A minibinder against a family I36 peptidase inhibitor

The starting design was a 91-residue minibinder that laid three strands and their neighbouring loops against its target, a family I36 peptidase inhibitor from Streptomycetaceae.

Target sequence: MHGFGYKRAAAAAAATAAGLLLGLAPTSASATSGPIAVDRGDSRCTTAGSLCVFETEWFTGRTALYRDVDTDCVTAPYGILANINMTDRPVTFYKNTDCTGPSTTEPAGNLHSWKSLGPMYSFHA

Starting binder: MSEKKKKAYTIIAVQAKDEEQKKKVISLLDDLKKENPSLYGYPMEDDDLRIVVIIRDEGKAVKKIVKKIKKTGAKVGEPLVIYADDFPFLR

Binder residues Ile11, Val52 and Ile54 covered a hydrophobic patch formed by the target's Phe59, Ile84 and Leu111, while several others gathered around target Trp58. All structures and binding outcomes here were computed, and none was checked by experiment. Each variant was made from the template, meaning the best design so far.

The first variant changed glycine 77 to tyrosine and phenylalanine 87 to glutamine, both in binder loops. Gly77 had grazed target Trp58, and Phe87 had rested on target Met86. Predicted affinity turned out far lower. No reliable bound arrangement emerged, so crowding by the tyrosine could not be distinguished from loss of a hydrophobic contact.

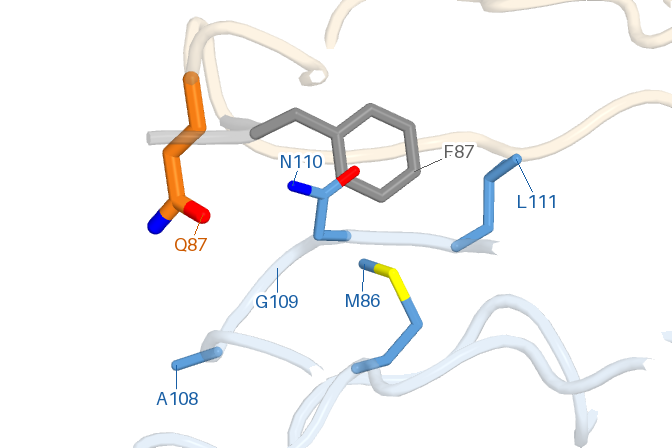
Phenylalanine 87 to glutamine near target Met86 and Leu111, with the old side chain gray, the new one orange and target residues blue. Only one of the repeated predictions is pictured each time, with dashes for its possible hydrogen bonds; the text goes by what most predictions agree on, which may be fewer bonds.

Glutamine 15 to valine altered a first-strand residue that lay against target Trp58. Once it was made, the modelled interaction was severely undermined. Valine still touched Trp58, but binder Arg50 lost that ring and its hydrogen bond to the target's Glu57 backbone, meeting target Trp114 and Lys115 instead. The short, branched side chain may have unsettled the surrounding packing.

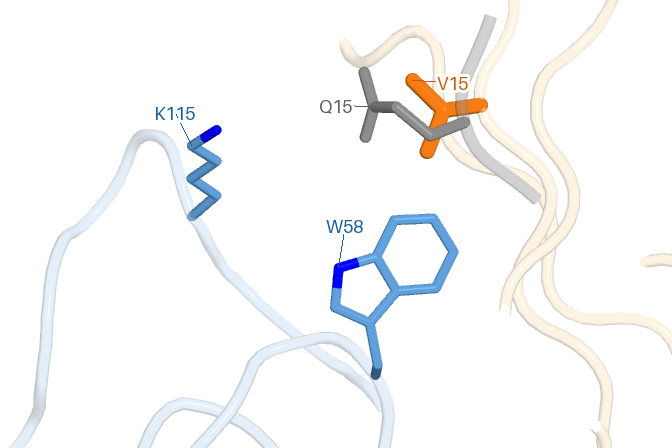
Glutamine 15 to valine, with target Trp58 and Lys115.

Isoleucine 11 to lysine came with phenylalanine 89 to leucine. Ile11 had reached from the first strand into the hydrophobic patch, and the loop residue Phe89 had covered target Gly109 and Asn110. This binder was predicted to grip far more loosely and could not be placed with confidence. Burying a charge was a plausible cause, though the lysine was not tested alone.

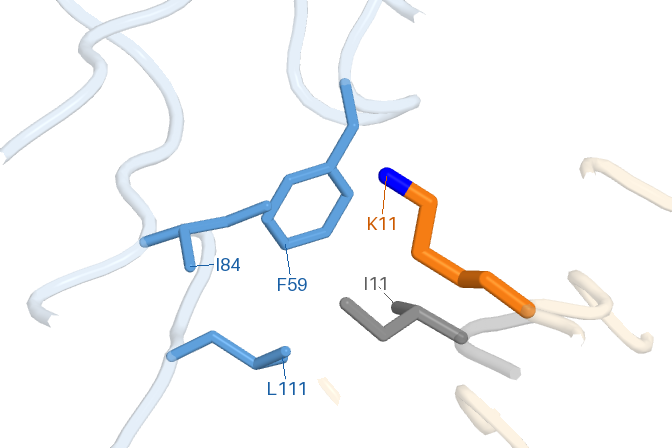
Isoleucine 11 to lysine, with target Phe59, Ile84 and Leu111.

Leucine 80 to alanine shortened a third-strand side chain that had touched target Arg40 and Phe54. Relative to the template, it sharply lowered predicted affinity. The model found no convincing complex, suggesting that leucine's nonpolar bulk helped seat this strand.

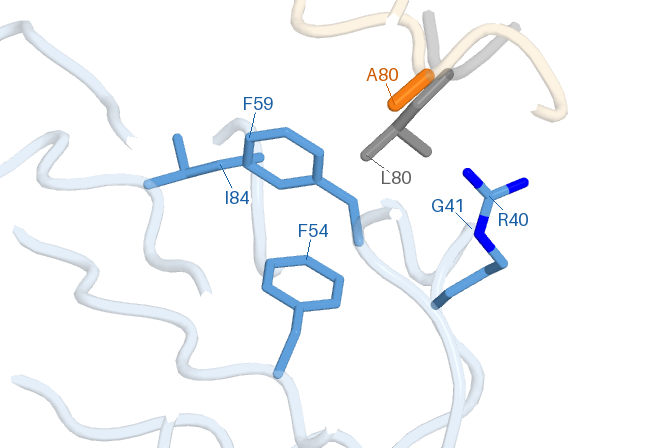
Leucine 80 to alanine, overlaid on the template's pose, with target Arg40, Phe54 and Phe59.

Another variant combined aspartate 48 to valine with leucine 80 to isoleucine. From its loop, Asp48 had hydrogen-bonded to target Ser116 and the Lys115 backbone, while Leu80 lay against target Arg40 and Phe54. Predicted binding was badly impaired, with no dependable placement. Valine's side chain cannot make those hydrogen bonds, and isoleucine branches closer to the backbone than leucine, so either could have mattered.

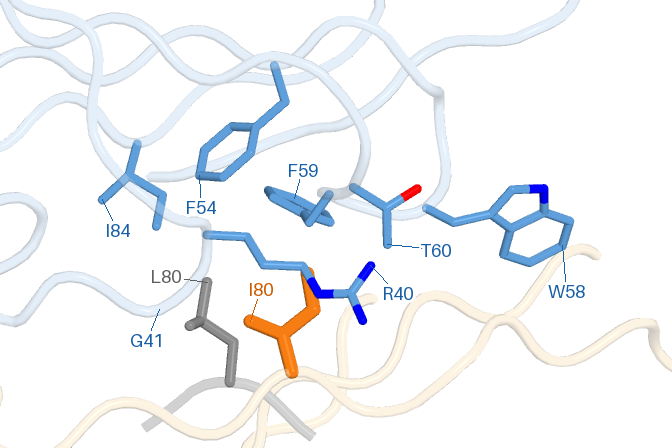
Leucine 80 to isoleucine, with target Arg40, Phe54 and Phe59.

Proline 79 to tyrosine and leucine 80 to glutamine changed two neighbours at target Arg40, which the proline had only brushed. Computed affinity came out much lower, and the binder's position was uncertain. The pair may have loosened the loop or put a polar group where nonpolar packing was needed.

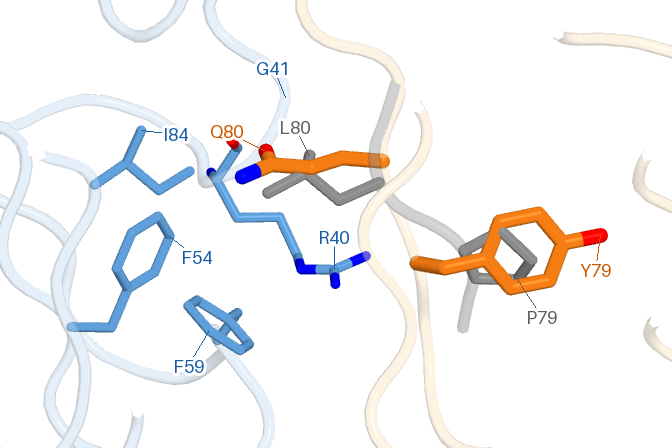
Proline 79 to tyrosine and leucine 80 to glutamine, overlaid on the template's pose, with target Arg40 and Phe54.

Glutamine 15 to tyrosine put an aromatic ring where the glutamine had met target Trp58. The predicted interaction was greatly weakened, leaving no trustworthy contacts to inspect. Together with the valine result, this suggested a preference for a slender, flexible side chain.

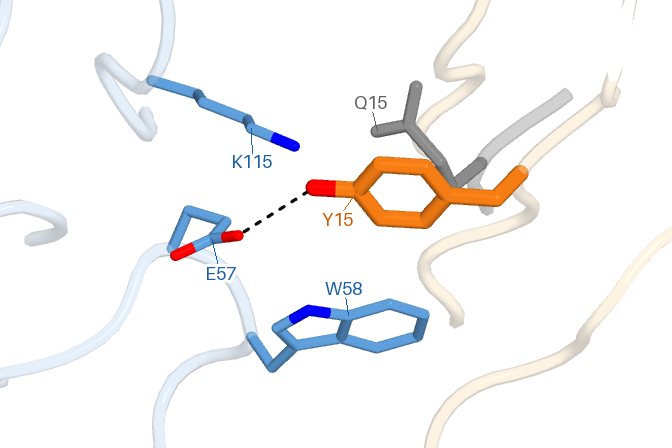
Glutamine 15 to tyrosine, with target Glu57, Trp58 and Lys115.

Isoleucine 11 to methionine, on the hydrophobic patch, was paired with glutamate 78 to arginine, at a loop position whose backbone had hydrogen-bonded to target Arg40. The binder was expected to hold far more loosely, and no clear bound arrangement appeared. Repulsion between the arginines was possible, but the mutations were not separated.

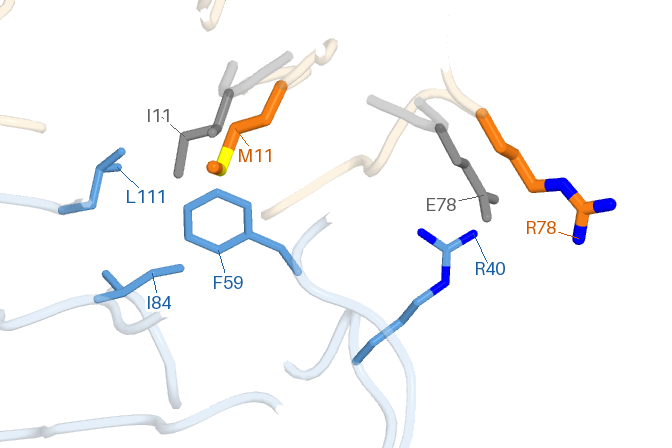
Isoleucine 11 to methionine and glutamate 78 to arginine, with target Arg40, Phe59, Ile84 and Leu111.

Isoleucine 11 to phenylalanine enlarged the side chain facing target Phe59, Ile84 and Leu111. Predicted affinity fell far below the template's. Without a reliable complex the reason was uncertain, but a rigid ring may have fitted the patch poorly despite being hydrophobic.

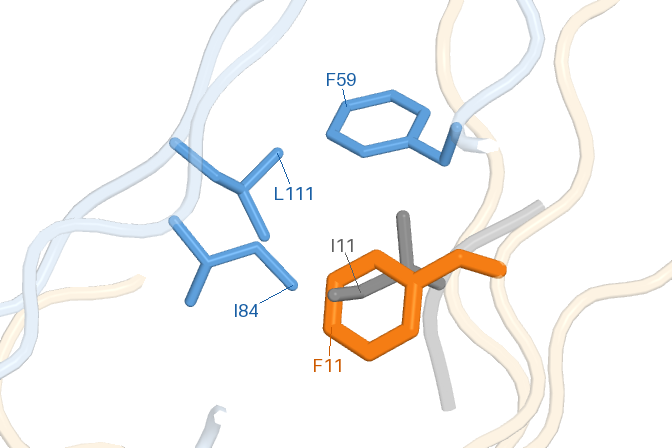
Isoleucine 11 to phenylalanine, with target Phe59, Ile84 and Leu111.

Lysine 75 to leucine and phenylalanine 89 to methionine changed two loop residues, the first against target Trp58 and the second against target Gly109 and Asn110. Modelled binding was heavily impaired. The binder had no well-defined placement, so contacts could not explain the loss.

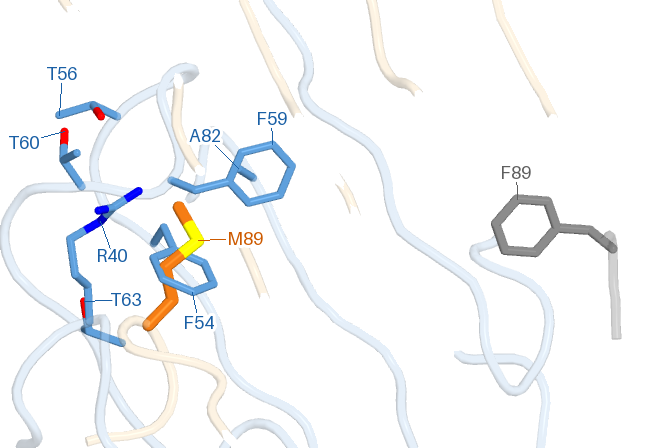
Phenylalanine 89 to methionine, overlaid on the template's pose, with target Arg40, Phe54 and Phe59.

Arginine 50 to threonine accompanied phenylalanine 89 to lysine. On the second strand, Arg50 had formed a salt bridge and a hydrogen bond with target Glu57 and touched Trp58 and Ser113; Phe89 had covered target Gly109 and Asn110. Predicted affinity turned out higher, and this variant became the template. Thr50 kept only the Ser113 contact and Lys89 had no steady partner, but binder Gln15 now reached target Lys115, and binder Asp48 reached target Trp114. Threonine, being small and suited to strands, may have let this region settle closer, although neither mutation could be credited alone.

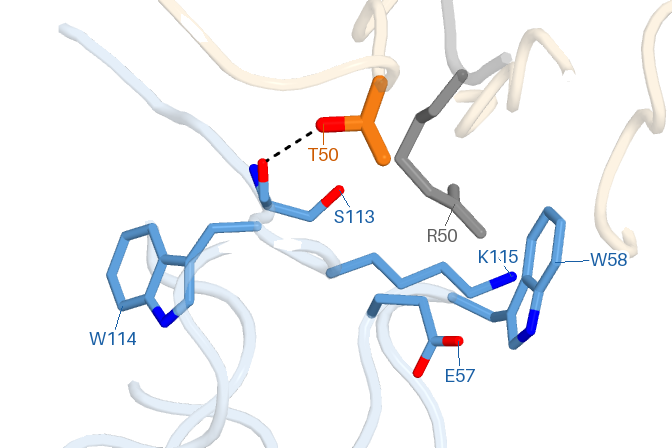
Arginine 50 to threonine, with target Glu57, Trp58 and Ser113.

Next came glutamine 15 to glutamate with phenylalanine 87 to proline. In the new template, Gln15 touched target Trp58 and Lys115, and Phe87 touched target Thr46. The modelled interaction was roughly preserved, and neither mutation was kept. Glu15 retained its packing and made a salt bridge to Lys115, perhaps offset by the like charge of target Glu57 nearby. Pro87 made no lasting contact, while binder Pro79 and Lys89 gained backbone hydrogen bonds to target Arg40 and Leu111, respectively.

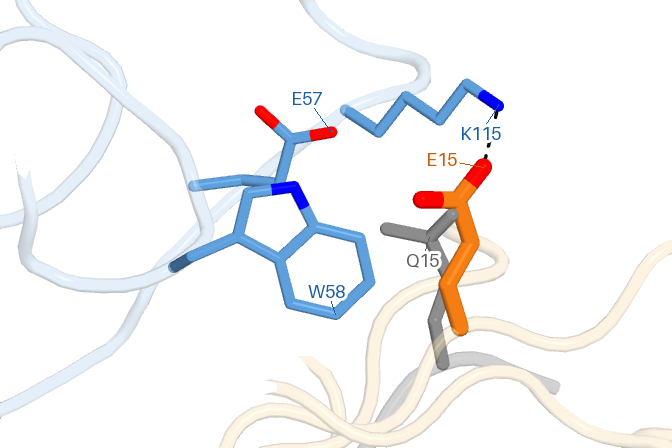
Glutamine 15 to glutamate, with target Glu57, Trp58 and Lys115.

Arginine 91 to glutamine changed the binder's C-terminal residue, which had no stable target contact. The binder was predicted to grip more tightly, and the mutation was carried forward. Gln91 only skimmed target Pro107, Ala108 and Gly109, but the binder's Asp86 backbone bonded to target Thr46, and binder Pro88 settled against target Thr46 and Ile84. The benefit was probably indirect, through a better-seated tail.

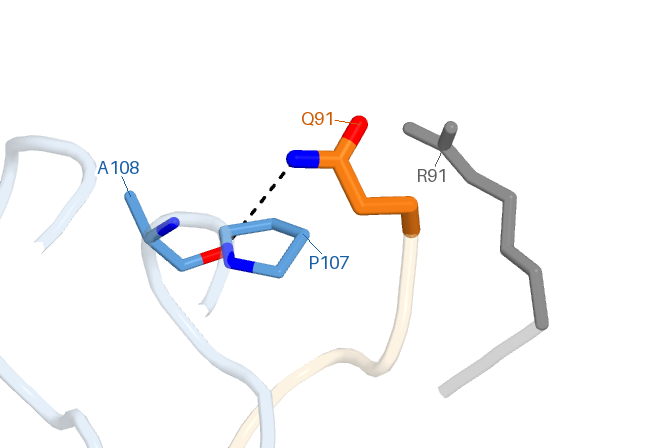
Arginine 91 to glutamine, with the earlier binder overlaid on the new pose beside target Pro107 and Ala108.

Isoleucine 11 to methionine returned, now with glutamate 45 to lysine. Ile11 had been touching target Phe59 and Leu111, while the loop residue Glu45 hydrogen-bonded to target Thr104 and leaned on His112. The pair raised predicted affinity, and both entered the template. Met11 reached target Ile84 as well. Lys45 kept the glutamate's contacts, added packing against target Thr104 and Trp114, and bonded to the Thr105 backbone. Both flexible chains plausibly helped, and methionine's earlier poor showing may have reflected its partner mutation or the older template.

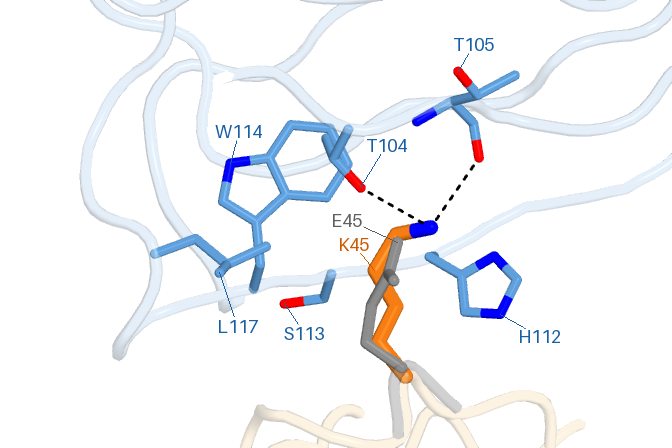
Glutamate 45 to lysine, with target Thr104, Thr105, His112 and Trp114.

Aspartate 47 to phenylalanine and leucine 49 to glutamate flanked binder Asp48. Both old residues had grazed target Ser116, and Asp47 also Leu117. In predicted binding, this variant was strongly impaired. The new side chains remained peripheral, but binder Lys45 lost its packing against target Thr104 and Trp114, and binder Val52 lost target His112. The mutations may have shifted the loop as a whole.

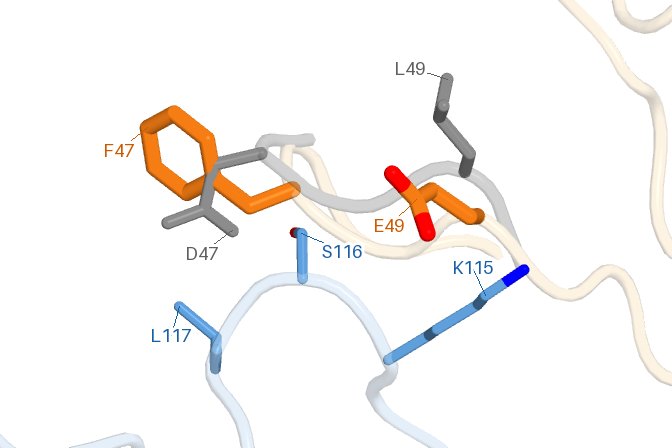
Aspartate 47 to phenylalanine and leucine 49 to glutamate, with target Lys115, Ser116 and Leu117.

Proline 43 to glutamine replaced a loop residue resting on target Leu111 and His112. Computed affinity was lower. Gln43 kept His112 and hydrogen-bonded to target Asn110, but left Leu111, and binder Gln15, Lys45 and Val52 also lost some packing. Proline's rigidity and nonpolar ring were apparently worth more than the new bond.

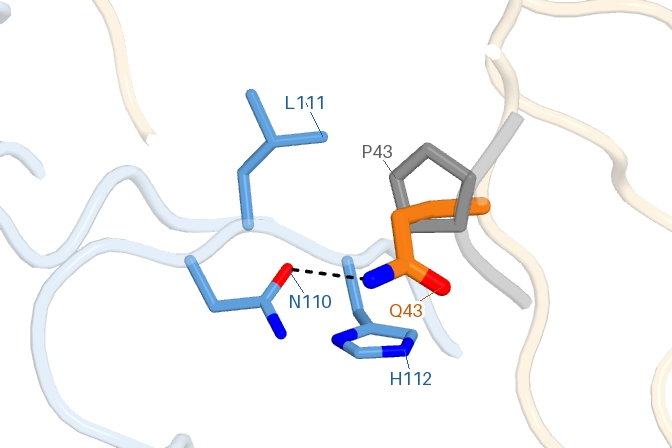
Proline 43 to glutamine, with target Asn110, Leu111 and His112.

Valine 52 to arginine altered a second-strand residue nestled among target Phe59, Leu111, His112 and Ser113. The predicted interaction was drastically weakened, and no credible complex remained. A long, charged side chain probably could not fit this largely hydrophobic spot.

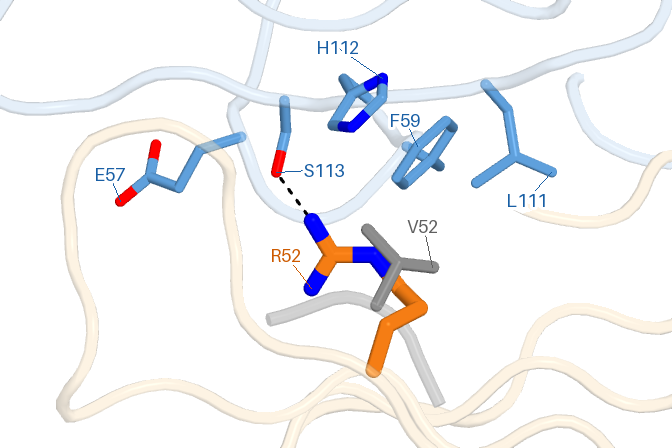
Valine 52 to arginine, with target Phe59, Leu111, His112 and Ser113.

Leucine 49 to histidine changed a loop residue in glancing contact with target Ser116. The binder was expected to grip about as tightly as the template, which was retained. His49 found no regular partner, consistent with a side chain that contributed little directly.

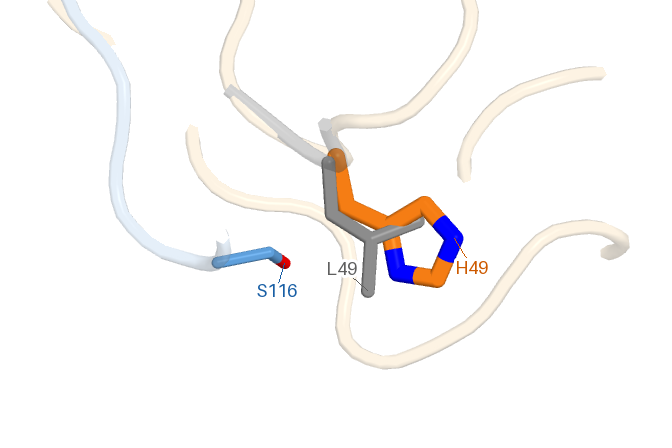
Leucine 49 to histidine, with target Ser116.

The best design therefore carried isoleucine 11 to methionine, glutamate 45 to lysine, arginine 50 to threonine, phenylalanine 89 to lysine and arginine 91 to glutamine. Its interface was modelled with confidence, and its predicted binding was far better than at the start.

Final binder: MSEKKKKAYTMIAVQAKDEEQKKKVISLLDDLKKENPSLYGYPMKDDDLTIVVIIRDEGKAVKKIVKKIKKTGAKVGEPLVIYADDFPKLQ

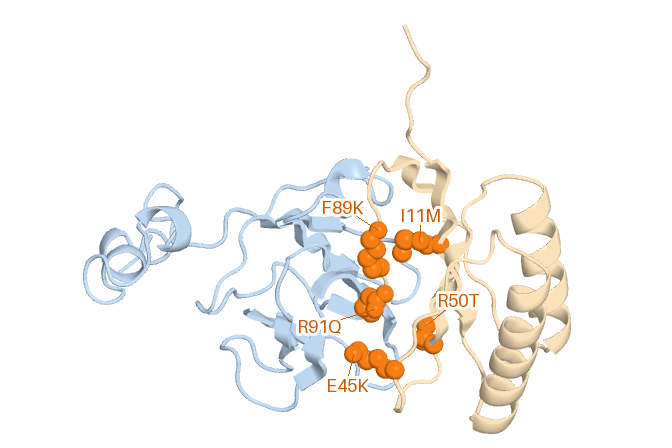
The final complex, with the target pale blue, the binder pale orange and side chains that differ from the start as orange spheres.

Overall, the predictions favored aliphatic side chains over the target's Phe59, Ile84 and Leu111, supplied by binder Met11, Val52 and Ile54, with Leu80 beside target Arg40. Next to target Trp58, they favored a slender polar residue at binder position 15. Along target His112 to Leu117, the preferred binder combination was a rigid Pro43, a long Lys45, a hydrogen-bonding Asp48 and a small Thr50. The binder's tail did best ending in glutamine, with backbone hydrogen bonds to target Thr46 and Gly109. The predictions argued against charge or rigid bulk on the hydrophobic patch, valine or tyrosine at position 15, replacing Leu80 or Pro43, and flanking Asp48 with phenylalanine and glutamate together.